# Recognition of Cas2 by an antibody Fv

The target was the CRISPR-associated endoribonuclease Cas2 from Pyrococcus furiosus.

Target sequence: MYIVVVYDVGVERVNKVKKFLRMHLNWVQNSVFEGEVTLAEFERIKEGLKKIIDENSDSVIIYKLRSMPPRETLGIEKNPIEEII

Starting heavy and light chains, each numbered sequentially: VH: QVQLQQSGPRLVRPSQTLSLTCAISGDSISINAHSWSWIRQSPSRGLEWLGRTLVIYFVINDYAVSVKSRITVNPDTSRNQFTLQLNSVTPEDTALYYCARIAVSKTPYGGTYFDYWGQGTLVTVSS VL: QSALTQPASVSGSPGQSITISCTGTSSNIGGTDDVNWYQQHPDKAPKVLLYEVSKRPSGVSSRFSGSKSGNTASLTISGLQAEDQADYHCSSPVTSNYWVFGGGTKLTVL

A model of the two together, with the target as the first chain:
């Protein structure tokens, strides 16, 4: 499955979230990670995020997609995914 | 060169809706995944971030708590612009309004800042 | 009230150094290295001077430097020049998608 993770977390926790998500997904831009994952990886991502975020004040939205959405980048490639054309 | 050009009315009556437009040249609102914000400035509160829009596969908006019940930021990808709507204004909403781009760091570990700003629009809310 | 506290004004003579403070909490400045400074001349939009506490964008003089200790960030301007007379604003994220600013500091060059 392909997922897009969009988060809004307190600054004191955001670096842990970034470090964790970078182990599993590709950074797209501020507060957005994406990538192809297995069901097992998806469950590990959810469990890992739960250990980091404050569920009373932080927000994580995970969009589940059938395939990688098409996109374009102009200017400097910020965090290239090998599938970007 | 990225440029942000603002337009909209400069006088708004209390209880009405403040509407401003920011037109973007030299960048795309939808292609490079930059975030686009509205910020206002008044003598009593200084600079105040109001909200932002990010267009990726969807529109993602975030709003300041102080205005969250009254604000809408709308991207218009076909015109390469975005708008501010602030409902039910009072004289406390009198301010110099700016649109700005949030710079996206070259890495996930870098920070964010407002790198390009519009020229500013002084909006007066009075009867 | 501004979320971040700055002195309302500071002054200095040409050639001197001055420092502008910006104090927040552990939920903003104290919790991040993503503290920014903006310079604003009269009737102009703000322009970023420093980002990530101390990094300078291309074109910003090395006379501008920054530091942070605990909940307080500092902007230092060395070799003060007449053109440095402006308002200076600090900012910090509170969340990954929420920013707060200081009340601003008017710098007068005597």
């Amino acid at each position: 499955m392909y997922i897009v993770v969009v988060y809004d977390v307190g600054v004191e926790r955001v670096n842990k979230v970034k470090k964790f998500l970078r182990m599993h997904l590709n950074w797209v831009q501020n507060s957005v990670f994406e990538g192809e994952v297995t069901l097992a990886e998806f469950e590990r991502i959810k469990e890992g995020l739960k250990k980091i975020i404050d569920e009373n004040s932080d927000s994580v939205i995970i969009y589940k997609l059938r395939s990688m959405p098409p996109r374009e980048t102009l200017g400097i490639e910020k965090n290239p995914i090998e599938e970007i054309i | 060169q990225v440029q942000l050009q603002q337009s909209g009315p400069r006088l708004v009556r209390p209880s009405q809706t403040l509407s401003l437009t920011c037109a973007i040249s030299g960048d795309s609102i939808s292609i490079n995944a930059h975030s686009w914000s509205w910020i206002r400035q008044s003598p009593s509160r200084g600079l105040e971030w109001l909200g932002r829009t990010l267009v990726i596969y969807f529109v993602i908006n975030d709003y300041a708590v102080s205005v969250k019940s009254r604000i809408t930021v709308n991207p218009d990808t076909s015109r390469n612009q975005f708008t501010l709507q602030l409902n039910s204004v009072t004289p406390e909403d009198t301010a110099l309004y700016y649109c700005a781009r949030i710079a996206v760091s070259k890495t996930p570990y870098g920070g964010t800042y407002f790198d390009y700003w519009g020229q500013g629009t002084l909006v007066t809310v009075s009867s | 009230q501004s979320a971040l506290t700055q002195p309302a004004s500071v002054s200095g003579s040409p050639g001197q150094s001055i420092t502008i403070s910006c104090t927040g909490t552990s939920s903003n400045i104290g919790g991040t290295d993503d503290v920014n400074w903006y310079q604003q001349h009269p009737d102009k939009a703000p322009k970023v001077l420093l980002y990530e506490v101390s990094k300078r964008p291309s074109g910003v003089s090395s006379r501008f430097s920054g530091s942070k200790s605990g909940n307080t960030a500092s902007l230092t301007i060395s070799g003060l020049q007449a053109e440095d007379q402006a308002d200076y604003h600090c900012s910090s994220p509170v969340t990954s998608n929420y920013w707060v600013f200081g009340g601003g500091t008017k710098l007068t060059v005597l």

All structures and binding outcomes described here were computed predictions, and none was measured.

## Light CDR3 and heavy CDR3

The first design put phenylalanine in place of light Pro93 and was predicted to be very harmful. The proline had rested against target Val11, whereas the mutant could not be placed on the target with confidence. The larger ring may have crowded the site, or the loop may have needed proline's rigidity. The starting design remained the baseline.

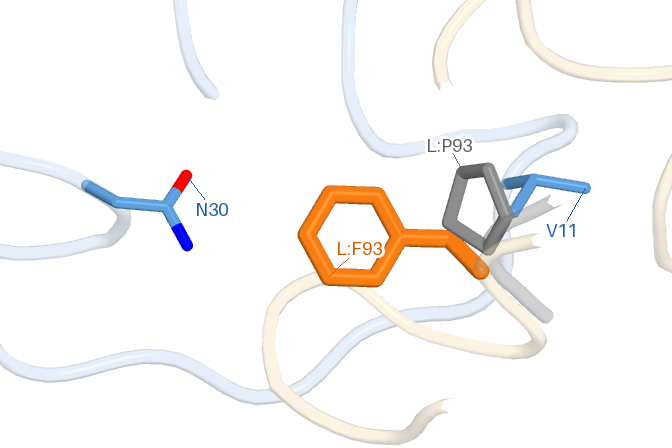
Phenylalanine in place of light Pro93 near target Val11 and Asn30, with the old side chain gray, the new one orange and target residues blue. Here and below, any dashes link polar atoms that lie close in one sampled model; a bond that most other predictions lack is treated as absent in the text.

Isoleucine in place of heavy Lys106 was predicted to be harmless, but brought no gain and was not kept. The lysine had grazed target Trp27 and Ile76, while the isoleucine met target Glu83 in a shifted pose. New packing on target Met68, Ile81 and Ile84 perhaps offset losses at target Arg22, Gln29 and Pro69.

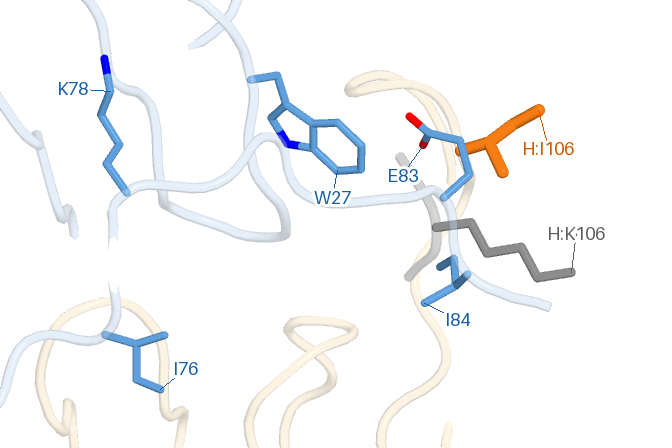
Isoleucine in place of heavy Lys106, with target Trp27, Ile76, Lys78, Glu83 and Ile84.

With asparagine in place of heavy Val104, the design was strongly disfavored by the calculation. Valine had packed against target Trp27 and Gln29, and no reliable pose emerged without it. A polar amide, costly to strip of water, was probably a poor substitute beside the indole ring.

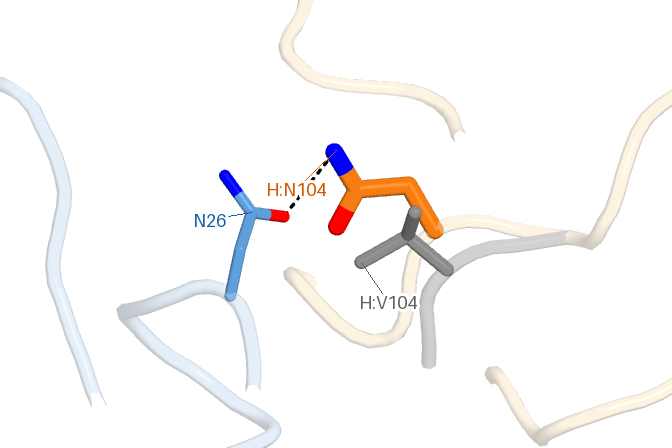
Asparagine in place of heavy Val104, with target Asn26 and the old binder laid onto the new pose.

Glutamine in place of light Asn97 was predicted to be harmful. Both amides touched target Asp8 and hydrogen-bonded to target Ser31 and the backbone of target Tyr7. Glutamine, however, lost the bond to target Asn30 and the one from its own backbone to target Asp8. The extra methylene apparently fitted this polar network less well, and the baseline stood.

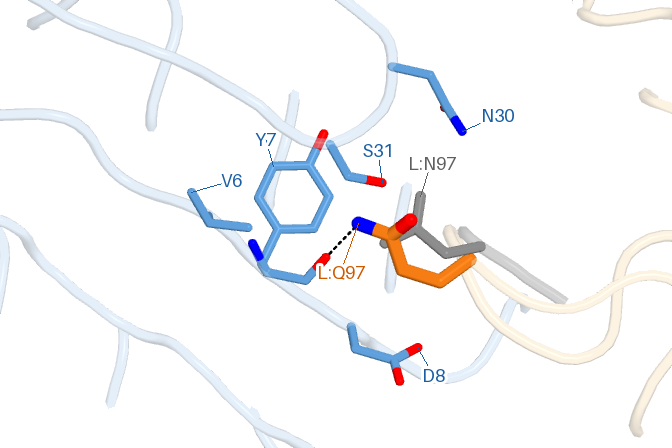
Glutamine in place of light Asn97, with target Val6, Tyr7, Asp8, Asn30 and Ser31.

## The heavy loops around target Trp27 and Gln29

Asparagine in place of heavy Leu54 was neither favored nor disfavored by the calculation. Packing against target Gln29 gave way to a hydrogen bond with it, while heavy Ala33 lost its backbone bond to the same residue. The exchange seemed roughly even, and leucine stayed.

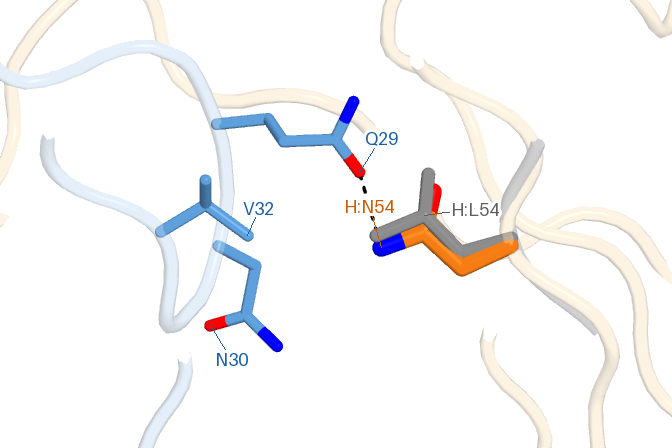
Asparagine in place of heavy Leu54, with target Gln29, Asn30 and Val32.

Threonine in place of heavy Ser105 was predicted to make little difference. Serine had only brushed target Trp27, and threonine added equally faint contacts with target Lys78 and Asn79. Its extra methyl group probably found little surface to cover, and the mutation was set aside.

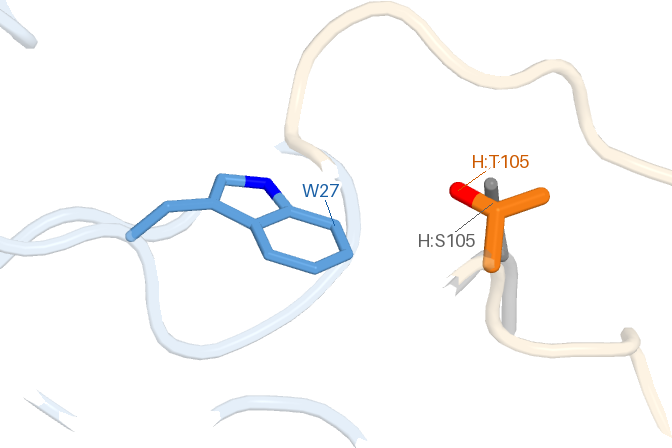
Threonine in place of heavy Ser105, with target Trp27.

Arginine in place of heavy Ala33 was predicted to be helpful, and this design became the baseline. The backbone hydrogen bond to target Gln29 survived, but alanine's packing on that residue was lost. No new interaction appeared in this model, so the contacts did not explain the gain.

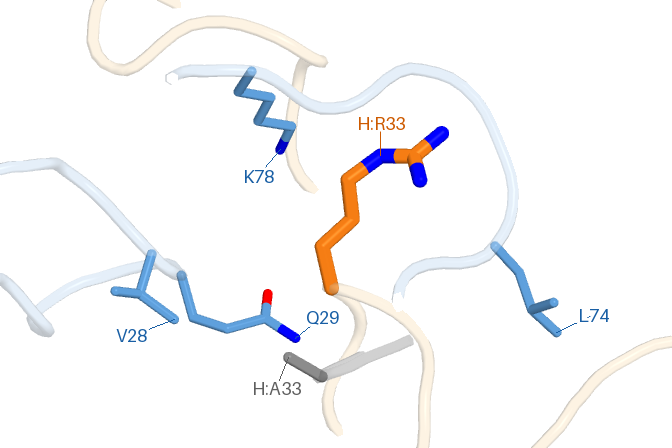
Arginine in place of heavy Ala33, with target Val28, Gln29, Leu74 and Lys78.

The next design, with tryptophan in place of heavy Ser35, was favored by the calculation. Serine had made no consistent contact, whereas tryptophan lay against target Gln29 and hydrogen-bonded to the backbone of target Asn30. Heavy Arg52 also gained a bond to that asparagine, although heavy Leu54 and Val104 lost some packing. The indole probably suited the site by combining reach, a broad face and a hydrogen-bond donor. It joined heavy Arg33 in the baseline.

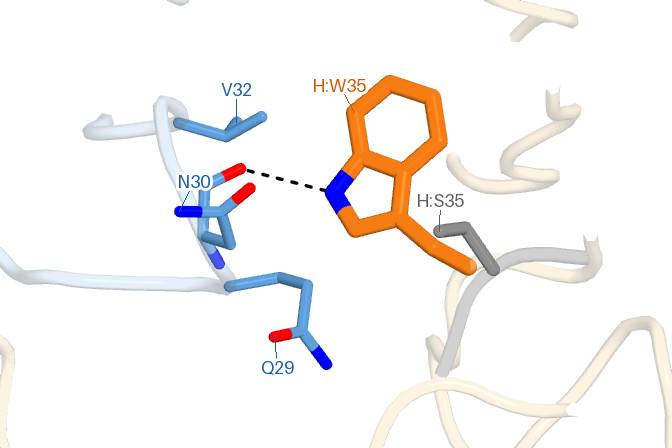
Tryptophan in place of heavy Ser35, with target Gln29, Asn30 and Val32.

Isoleucine in place of heavy Leu54 was predicted to be harmless. In this baseline leucine merely skimmed target Val32, and isoleucine restored packing on target Gln29 without a clear benefit. As with asparagine, the position appeared tolerant, and leucine was retained.

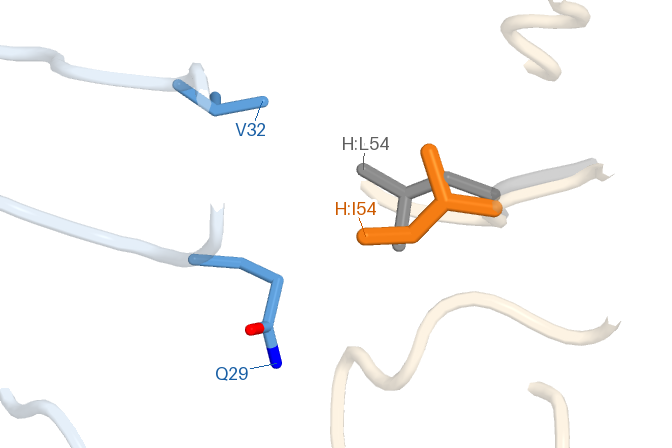
Isoleucine in place of heavy Leu54, with target Gln29 and Val32.

Putting asparagine in place of heavy Arg33 was disfavored by the calculation. By now the baseline model showed the arginine in a salt bridge with target Glu34. Asparagine preserved the packing on target Val28 and the backbone bond to target Gln29, but could not form the bridge. This suggested that length and positive charge, which alanine also lacked, mattered here. Arginine stayed.

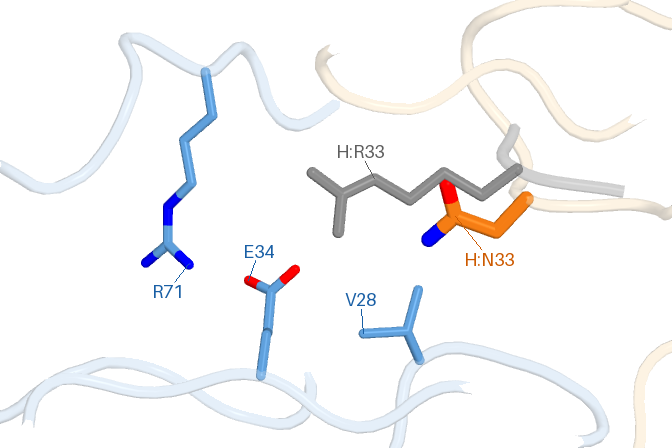
Asparagine in place of heavy Arg33, with target Val28, Glu34 and Arg71.

## The CDR3 loops at the target helix and neighboring turns

Glutamate in place of heavy Pro108 was predicted to be helpful and was carried forward. Proline had packed against target Lys18, Trp27 and Phe33, with a backbone hydrogen bond to the lysine. Glutamate made only a glancing contact with target Arg22, but heavy Tyr109 took over the backbone bond. Heavy Val104 also settled against target Trp27, and heavy Leu54 against target Gln29. A freer loop or attraction to the basic helix might have been responsible, since the glutamate's direct contacts explained little.

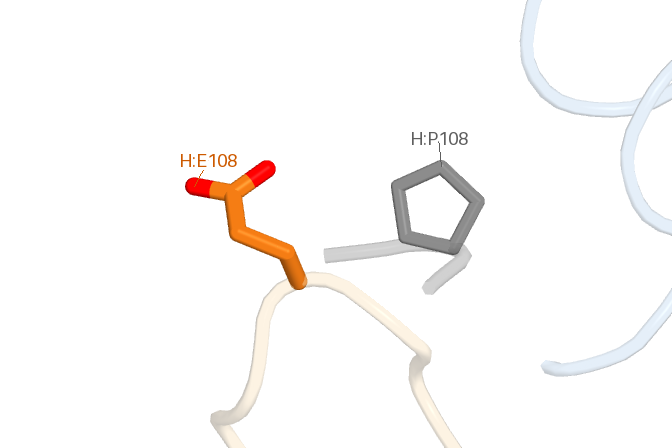
Glutamate in place of heavy Pro108, with the old binder laid onto the new pose and no target residue close enough to draw.

Leucine in place of heavy Thr112 was disfavored by the calculation and dropped. Both residues packed against target Asn30, but elsewhere heavy Arg33 lost its salt bridge and heavy Tyr57 left target Val4. The bulkier side chain may have nudged the neighboring loops out of position.

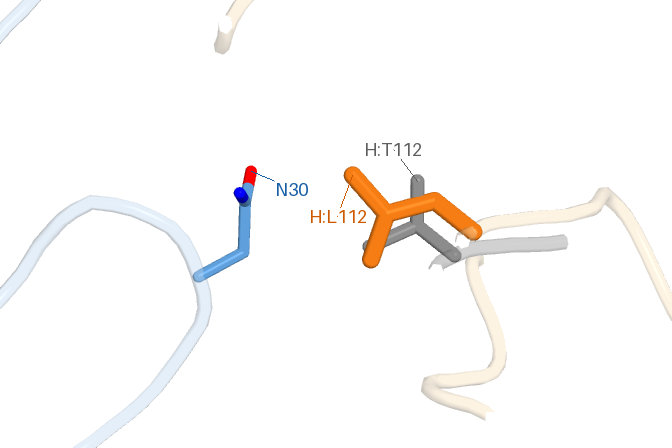
Leucine in place of heavy Thr112, with target Asn30.

For serine in place of light Val94, the predicted effect was harmful. Valine had made a backbone-to-backbone hydrogen bond with target Val11, which serine scarcely reached. Light Thr32 also lost its packing on that residue, and light Thr95 on target Val9. The branched side chain, which was retained, probably helped hold the backbone in a shape suited to pairing.

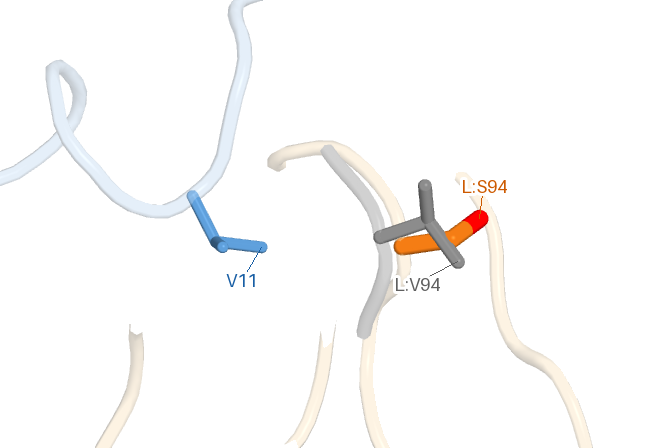
Serine in place of light Val94, with target Val11 and the old binder laid onto the new pose.

## Heavy CDR1 and the base of light CDR3

Tyrosine in place of heavy Ile31 was predicted to be neutral and was not adopted. The isoleucine had touched target Glu72, Thr73 and Leu74 in the starting design, but had no lasting contact in the current baseline. Tyrosine found none either, consistent with a position now peripheral to the interface.

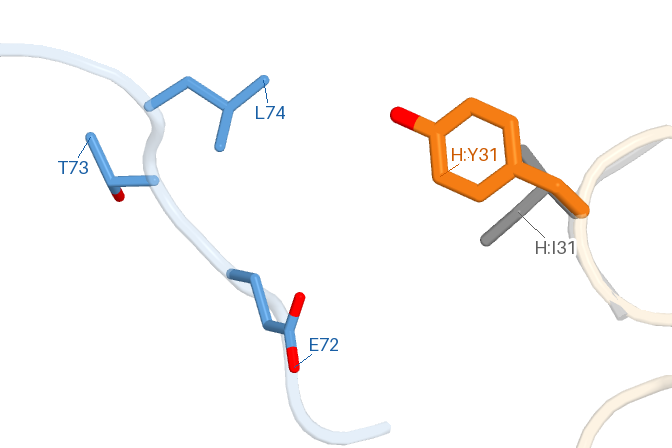
Tyrosine in place of heavy Ile31, with target Glu72, Thr73 and Leu74.

Asparagine in place of light Trp99 was strongly disfavored by the calculation. Tryptophan had only grazed target Asn30, and asparagine made no steady contact, a change too small to explain the result. An aromatic residue at this end of light CDR3 often packs between the variable domains, so the tryptophan may have supported the binding loops from beneath. It stayed in the baseline.

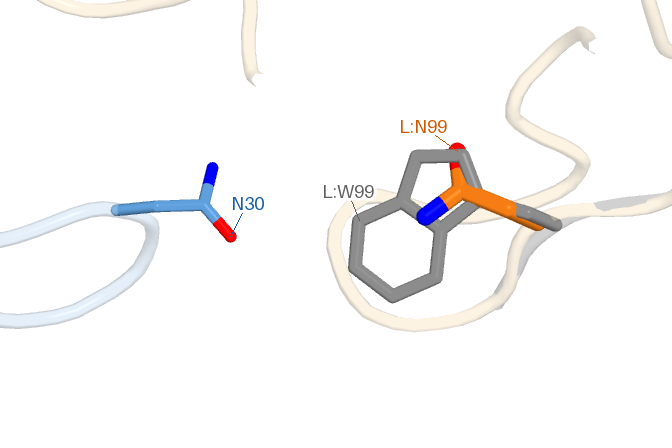
Asparagine in place of light Trp99, with target Asn30.

Proline in place of heavy Trp35 was predicted to be harmful. It still touched target Gln29 but, having no donor, lost the hydrogen bond to the backbone of target Asn30. The bond from heavy Arg52 to that residue and the salt bridge of heavy Arg33 also disappeared. Packing alone seemed insufficient here, though proline might also have distorted the backbone. Tryptophan was kept.

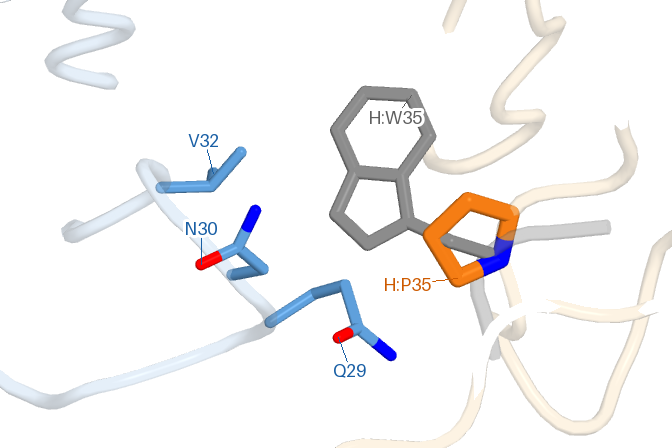
Proline in place of heavy Trp35, with target Gln29, Asn30 and Val32.

## The whole interface

The best design carried arginine in place of heavy Ala33, tryptophan in place of heavy Ser35 and glutamate in place of heavy Pro108, with the light chain unchanged. The calculation strongly favored it over the start and modelled its interface with confidence.

Final sequences: VH: QVQLQQSGPRLVRPSQTLSLTCAISGDSISINRHWWSWIRQSPSRGLEWLGRTLVIYFVINDYAVSVKSRITVNPDTSRNQFTLQLNSVTPEDTALYYCARIAVSKTEYGGTYFDYWGQGTLVTVSS VL: QSALTQPASVSGSPGQSITISCTGTSSNIGGTDDVNWYQQHPDKAPKVLLYEVSKRPSGVSSRFSGSKSGNTASLTISGLQAEDQADYHCSSPVTSNYWVFGGGTKLTVL

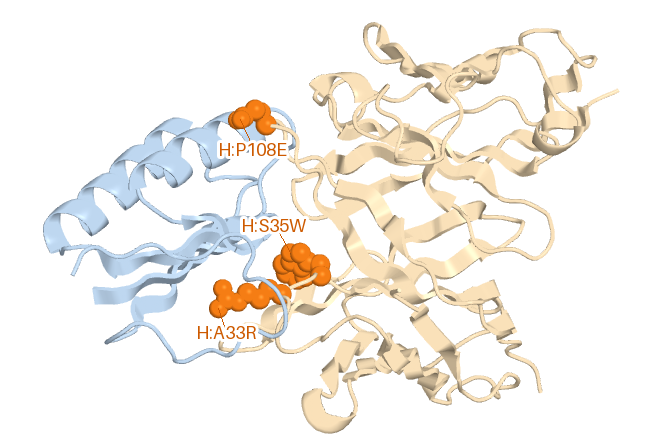
The whole final complex, with the target pale blue, the binder pale orange and the side chains that differ from the start as orange spheres.

The predictions favored a binder that engaged the target from Trp27 to Glu34 with a mix of packing and polar bonds. Heavy position 33 did best with a long cation able to reach target Glu34, and heavy 35 with an aromatic donor beside target Gln29 and Asn30. Heavy 104 preferred a nonpolar side chain against target Trp27, while heavy 108 preferred glutamate to proline near the basic helix. Heavy Tyr57, Phe58 and Ile60 covered target Tyr2, Val4, Val6 and Tyr63, although their importance was not tested.

On the light chain, the predictions favored preserving the CDR3 loop along target Tyr7 to Val11, with rigid Pro93, branched Val94 and the short amide of Asn97. They argued against extra bulk at light 93, light 97 or heavy 112, against proline at heavy 35, and against small polar replacements at heavy 104, light 94 or light 99, even though the last hardly met the target. Heavy 31, 54, 105 and 106 accepted the mutations tried but offered no predicted gain.